# Side-chain changes in a minibinder against dephospho-CoA kinase

On this surface of Sebaldella dephospho-CoA kinase, exposed hydrophobic side chains lie among arginines and aspartates. A binder must cover the greasy patches while accommodating charges that are costly to take out of water. The starting design is a helical minibinder of 74 residues.

Target sequence: MVLGITGGIATGKTAVSNILQEMGFDIIDMDIISREVIKLPEIIEMLTKEFGTDILNNGGIDRKKLRNAVFDSREKVDRLDSIMHPAIIKISKEKIKELKDMKKKLIVVVIPLLFEVNLEYLADKILLVAASREKQTERIIKRDNTNRTDAENIINSQMSLDEKRKKSDYIIENNGNLSELRRKVLEFLNNLNYTGENI

Starting binder: MEKFIRLIEEAARDDELARKLIWEFFTTFDLSDFSPEEQEQLQEAMRKAHERYRKEGDEKAAATIERLAYLLKR

Modelled complex:
């Protein structure tokens, strides 16, 4: 089974994926894949052909120069997207296939913006790491050294966790400490077994 | 920076452009790709755009500006 993991701002998605990794599950992290893709020789060649050699530094993509070239117009954004998006998806699918060929029962894919960029199709089931609005607010204030009004504005600006809860197959509410979160991850895995789904 | 700010403002009312910018901020770019001066310019421009859209009663556009600003801090 391919399990897609997503979350919201300050819900602790990374803590859940770290717990699963510690338990011995293989984690496919799309944030990591995206950073690797721009270093691939084929991708560098495609980007250079599209945006010119001025985007290079020491044979690799200089992200600041690429930014300046791309954010010149909508057409340039479209061209970058046409290169980067398919490449990231292709490599993600290849990694999923590798784990399926190894007969892994549970394949975890961490997709931070799963709903926002319409990546539901990559997963058989979706796990949402959620939190109460109060916990999100507290965590944002501490992390960003900001005030409650700013934290609430950021939360309000995103696709609501309630909407994401409705679209997800499973939910872990991360409102406590790490020990409580670990217990909830264990309960989630046990419930998969008790519902007859293999992990 | 002026052209980039204009694209962000355009994306506030263009769901397809907003989705592409959201993806690119998630995958290709982040705040470290901007100098401190550029970060300040961008934050000020986004704050002004957010206030303008709220004043106009366009809460969806205001929310999109806030989302893009947050993704840069990822």

All structures and binding outcomes here come from computation, not experiment. Each mutant is made from the best design so far and compared with it.

1. E66Q removes a charge from the binder's fourth helix, where the glutamate grazes target I154 and S157. The mutant ranks about the same and is set aside. Glutamine brushes those residues and target N153, suggesting that the charge contributes little.

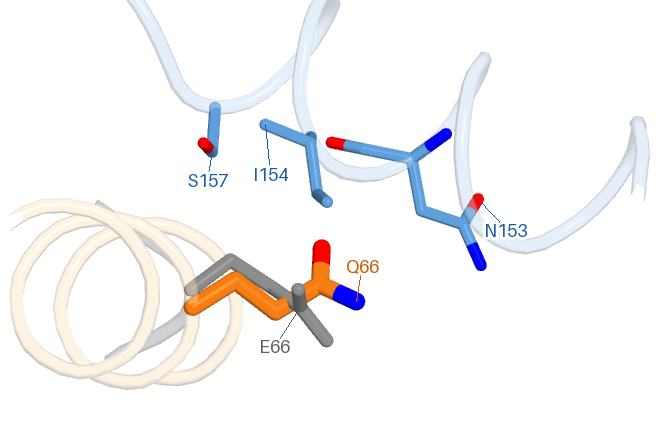
Binder change E66Q near target N153, I154 and S157, with the old side chain gray, the new one orange and target residues blue. Dashes in these pictures mark polar contacts in a single prediction; the text goes by what most predictions agree on, which may be fewer bonds.

2. R67T shortens the next binder residue, an arginine in light contact with target S157 and Q158. Computed binding goes down. Threonine keeps only a faint contact with S157. It probably lacks reach, and its branch at the beta carbon is a poor fit for a helix.

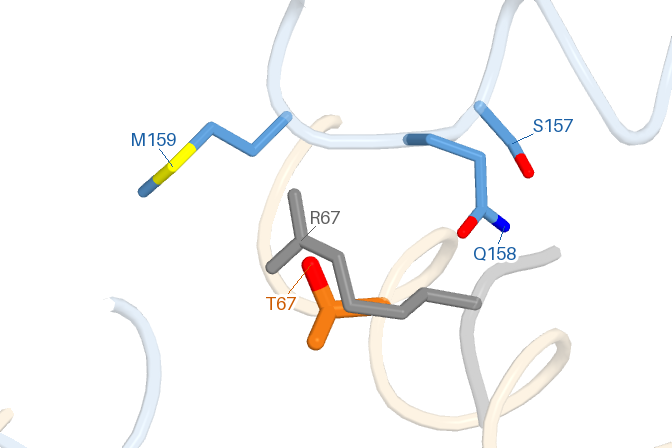
Binder change R67T beside target S157, Q158 and M159.

3. E66S puts a small hydroxyl side chain in place of the glutamate that skims target I154 and S157. Predicted binding holds steady, so E66 stays. Serine settles against S157, but neither length nor charge seems important here.

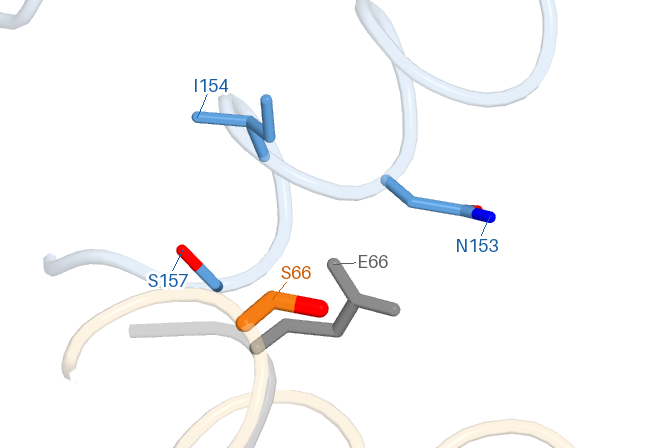
Binder change E66S with target N153, I154 and S157.

4. F25V removes a ring in the binder's second helix that rests against target F71. The ranking is essentially unchanged, and F25 is retained. Valine hardly reaches F71, but other binder residues also cover that ring, which may cushion the loss.

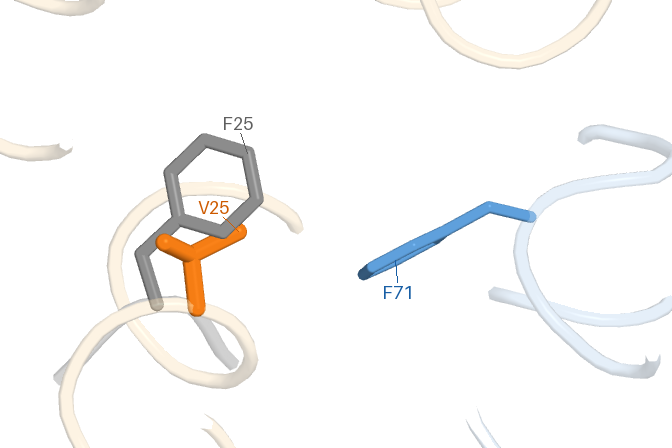
Binder change F25V next to target F71.

5. R67I exchanges the arginine at the edge of target S157 and Q158 for a branched hydrocarbon. The mutant is predicted to bind much more weakly. Isoleucine does lie against Q158, so the contacts don't explain so large a drop. As with threonine, beta branching may be at fault.

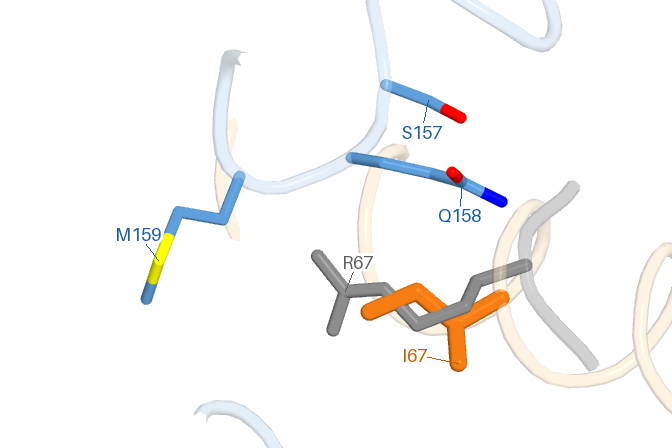
Binder change R67I near target S157, Q158 and M159.

6. W23H shrinks a tryptophan in the second helix that spans target H85, I88, V117 and L119. The change is expected to hurt. Histidine gains a hydrogen bond to target D81 and keeps H85 and V117, but loses I88 and L119. A small polar ring probably covers this largely hydrophobic patch poorly.

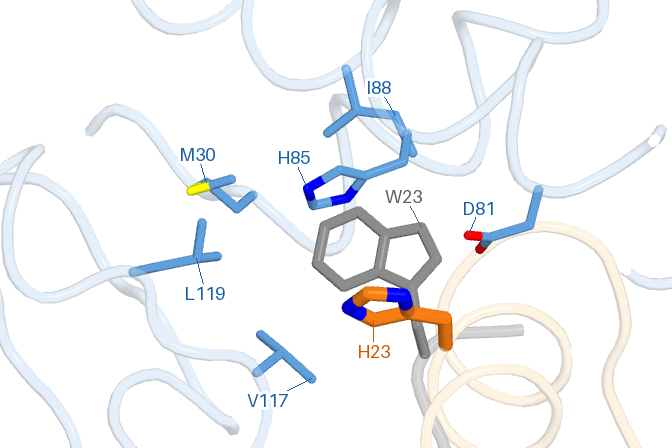
Binder change W23H among target M30, D81, H85, I88, V117 and L119.

7. R67F places an aromatic ring where the arginine brushes target S157 and Q158. Computed binding goes up, and this becomes the best design so far. Phenylalanine sits firmly against both residues and reaches target L113. Given the isoleucine result, hydrophobicity alone seems insufficient. The likely advantage is a flat ring that extends to the leucine without beta branching.

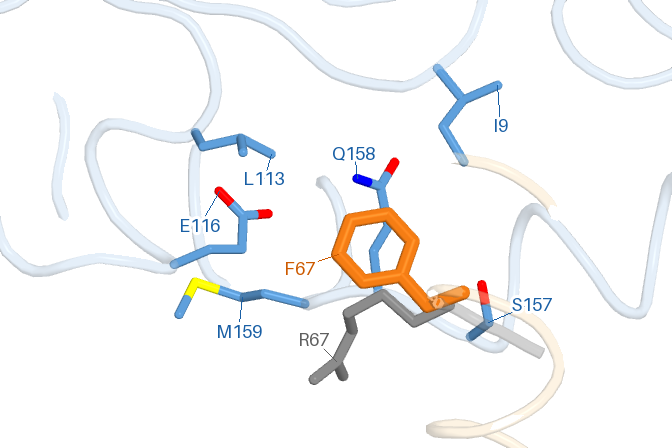
Binder change R67F with target I9, L113, E116, S157, Q158 and M159.

8. F34Y adds a hydroxyl to a binder loop residue that leans on target R67. The mutant ranks worse. Tyrosine keeps that contact, while the salt bridge from binder D30 to target R63 disappears. The hydroxyl may unsettle the loop, though the link is uncertain.

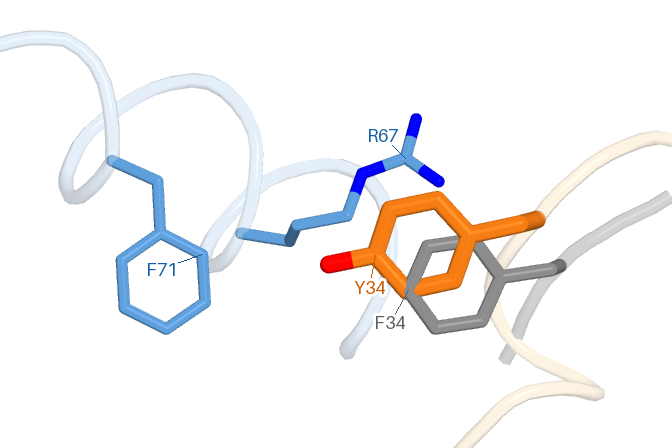
Binder change F34Y beside target R67 and F71.

9. A63K puts a long, charged side chain in the fourth helix, where alanine meets target S157. Computed binding is little changed, and alanine stays. Lysine makes the same contact and finds no acidic partner, so its tip probably points into solvent.

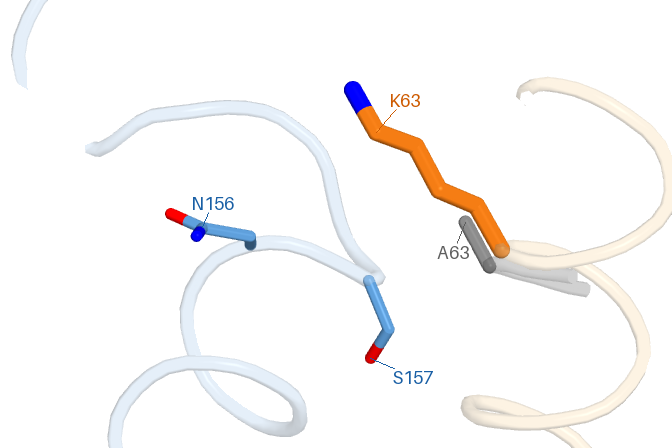
Binder change A63K near target N156 and S157.

10. E16K reverses a charge in the second helix. The glutamate, which forms a salt bridge with target R74 in the starting model, now only skirts it. The change is expected to reduce affinity. Lysine also lies near that arginine, so repulsion is a plausible cause, although a separate salt bridge from binder R74 to target D31 is lost too.

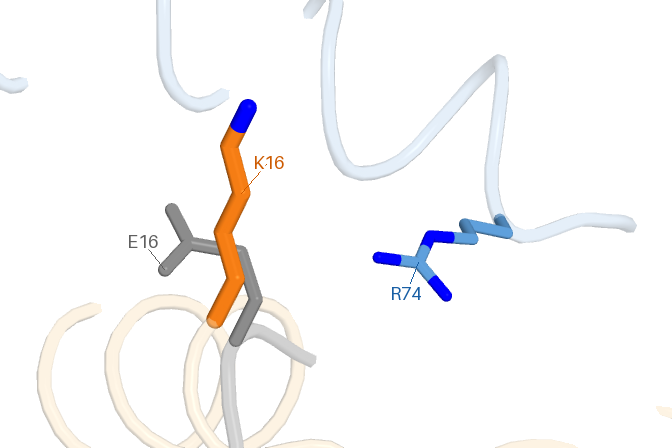
Binder change E16K next to target R74.

11. L7P replaces a leucine in the first helix that nestles against target F71, S73 and R74. The mutant is predicted to bind more weakly. Proline keeps only F71, and a new contact between binder F4 and target R67 does not compensate. With no backbone amide hydrogen, proline probably also distorts the helix.

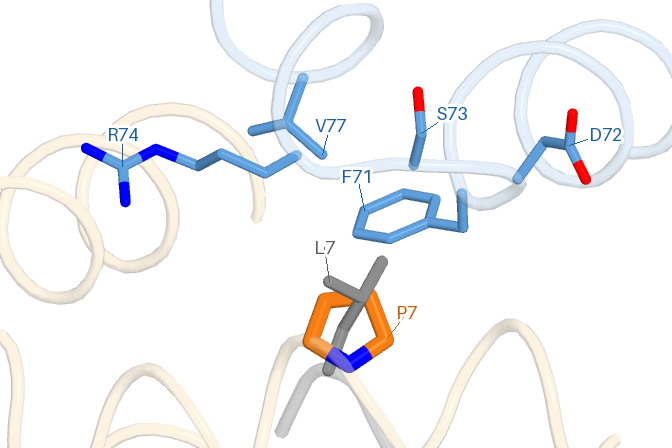
Binder change L7P with target F71, D72, S73, R74 and V77.

12. L21Y enlarges a residue in the second helix that fits against target F71 and V77. Computed binding falls sharply. Tyrosine keeps both contacts, but binder L7 shifts from target F71 to D72, and the salt bridges from binder K3 to target D72 and binder D30 to target R63 break. The ring is probably too bulky and displaces its neighbors.

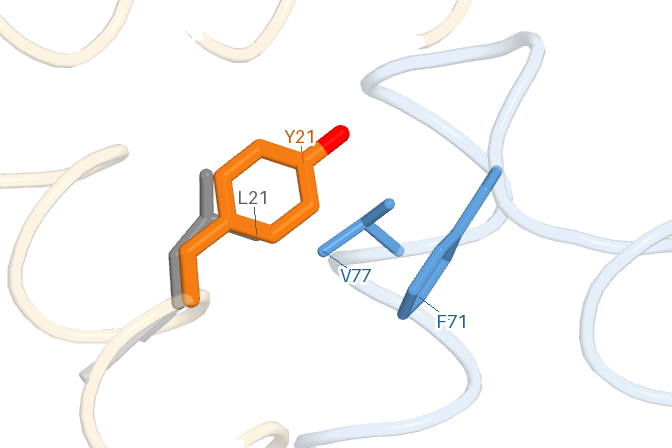
Binder change L21Y against target F71 and V77.

13. K3L replaces a lysine in the first helix that lies along target D72 and forms a salt bridge with it. The change is expected to hurt. Leucine still touches the aspartate but cannot pair with its charge, which likely explains the loss.

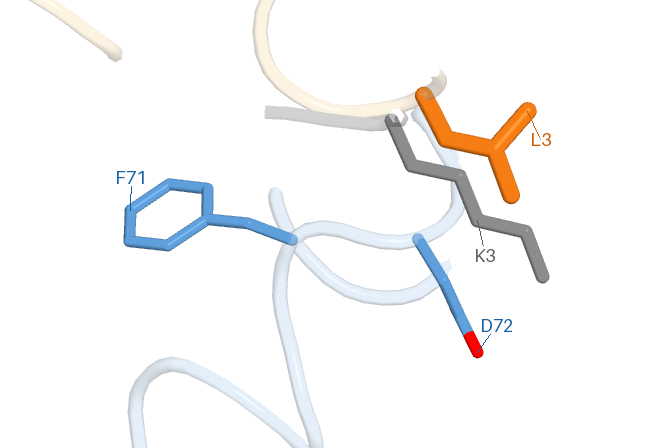
Binder change K3L near target F71 and D72.

14. E24L swaps a glutamate in the second helix that contacts target L80 and sits close to the like charge of target D81. The mutant is predicted to bind more tightly and, with F67 carried along, becomes the best design so far. Leucine keeps the L80 contact, probably suiting that hydrophobic neighbor better while relieving repulsion. Elsewhere, binder E10 gains a salt bridge to target R74, and binder R74 loses its bridge to target D31.

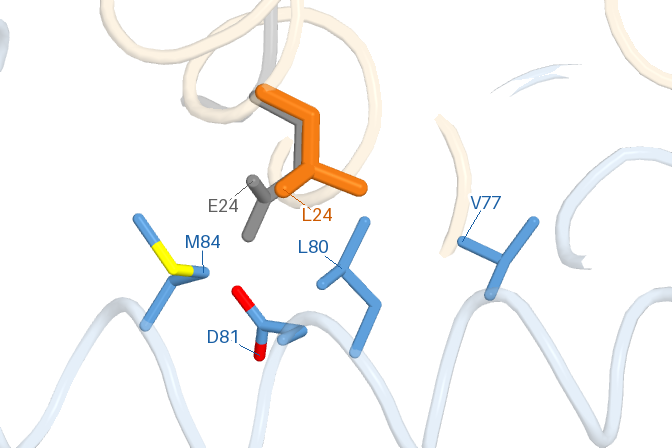
Binder change E24L among target V77, L80, D81 and M84.

15. F26W enlarges a ring in the second helix that touches target D31, P112 and L113. The mutant ranks about level and is not kept. Tryptophan donates a hydrogen bond to D31 and reaches target M30, V117 and L119. However, binder W23 loses a hydrogen bond to target H85, binder L21 leaves target V77, and the binder's E10 salt bridge breaks, so gains and losses may cancel.

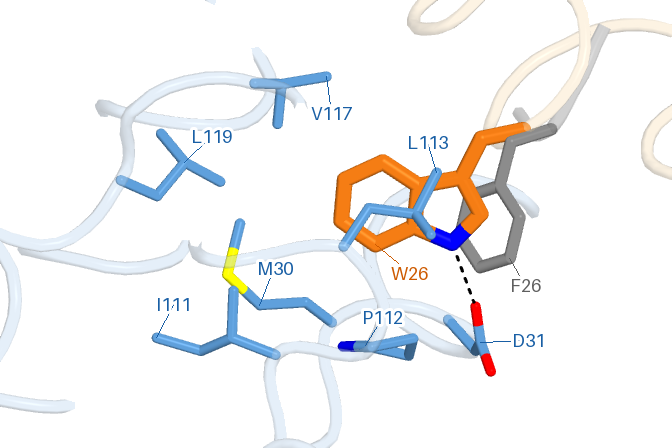
Binder change F26W with target M30, D31, I111, P112, L113, V117 and L119.

16. W23F replaces the tryptophan that now hydrogen-bonds to target H85 and also covers target I88, L113, V117 and L119. Predicted binding stays much the same, and W23 remains. Phenylalanine keeps H85, I88 and V117 but gives up both leucines and the hydrogen bond. Set beside histidine, this suggests that a hydrophobic ring reaching I88 matters more than polar bonding.

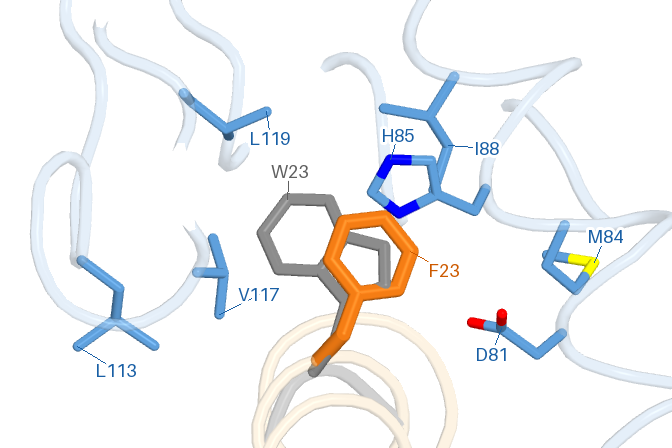
Binder change W23F among target D81, M84, H85, I88, L113, V117 and L119.

17. T28Q lengthens a residue in the second helix that lightly touches target I38, R63, L66 and M84. Computed binding shows no clear change, so T28 stays. Glutamine presses against I38 and M84 and hydrogen-bonds to the backbone of target S34, while its own backbone bonds to R63. Binder T27 loses target I88 and binder D30 loses its salt bridge to R63, perhaps offsetting these gains.

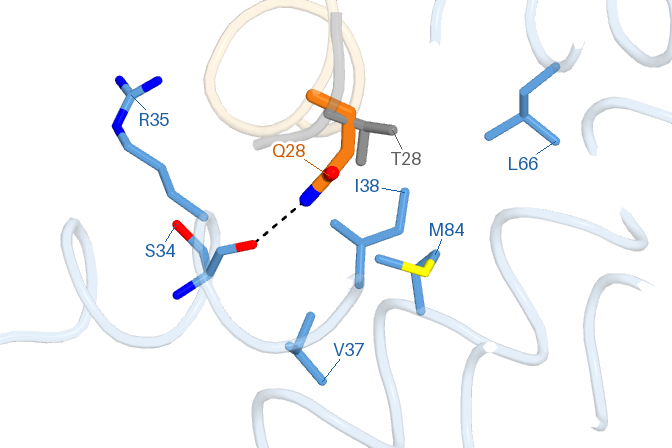
Binder change T28Q near target S34, R35, V37, I38, L66 and M84.

The best design overall carries E24L/R67F. It ranks far better than the start, and its interface is predicted with confidence.

Final binder: MEKFIRLIEEAARDDELARKLIWLFFTTFDLSDFSPEEQEQLQEAMRKAHERYRKEGDEKAAATIEFLAYLLKR

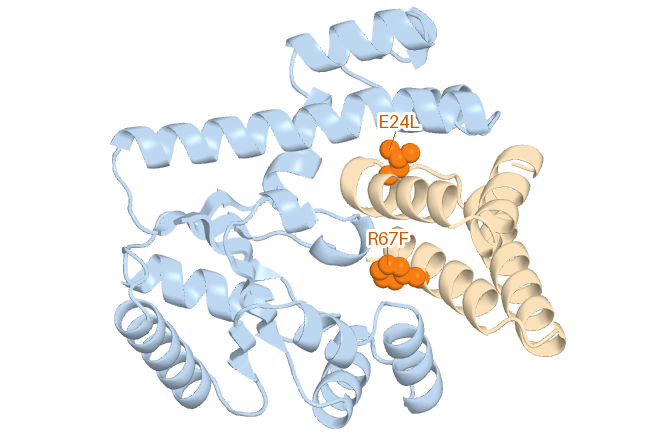
The final complex, with the target pale blue, the binder pale orange and the changed side chains, binder L24 and F67, as orange spheres.

For this target, the predictions favor hydrophobic side chains of the right shape. In the binder, that means leucine at 24 against target L80, phenylalanine at 67 reaching target L113, and tryptophan or phenylalanine at 23 over target I88 and V117. Binder L7 and L21 suit the surface around target F71, and F34 suits target R67. Binder F29 and Y70 also make broad contacts, but were not varied.

Around these, the predictions favor complementary charges: binder K3 by target D72, and acidic residues facing target R63, R67 and R74. Binder positions 25, 26, 28, 63 and 66 tolerate the changes tried, and extra contacts there bring no computed gain. The choices to avoid in the binder are an acid at 24, lysine at 16, leucine at 3, beta branching at 67, histidine at 23, proline at 7 and tyrosine at 21 or 34.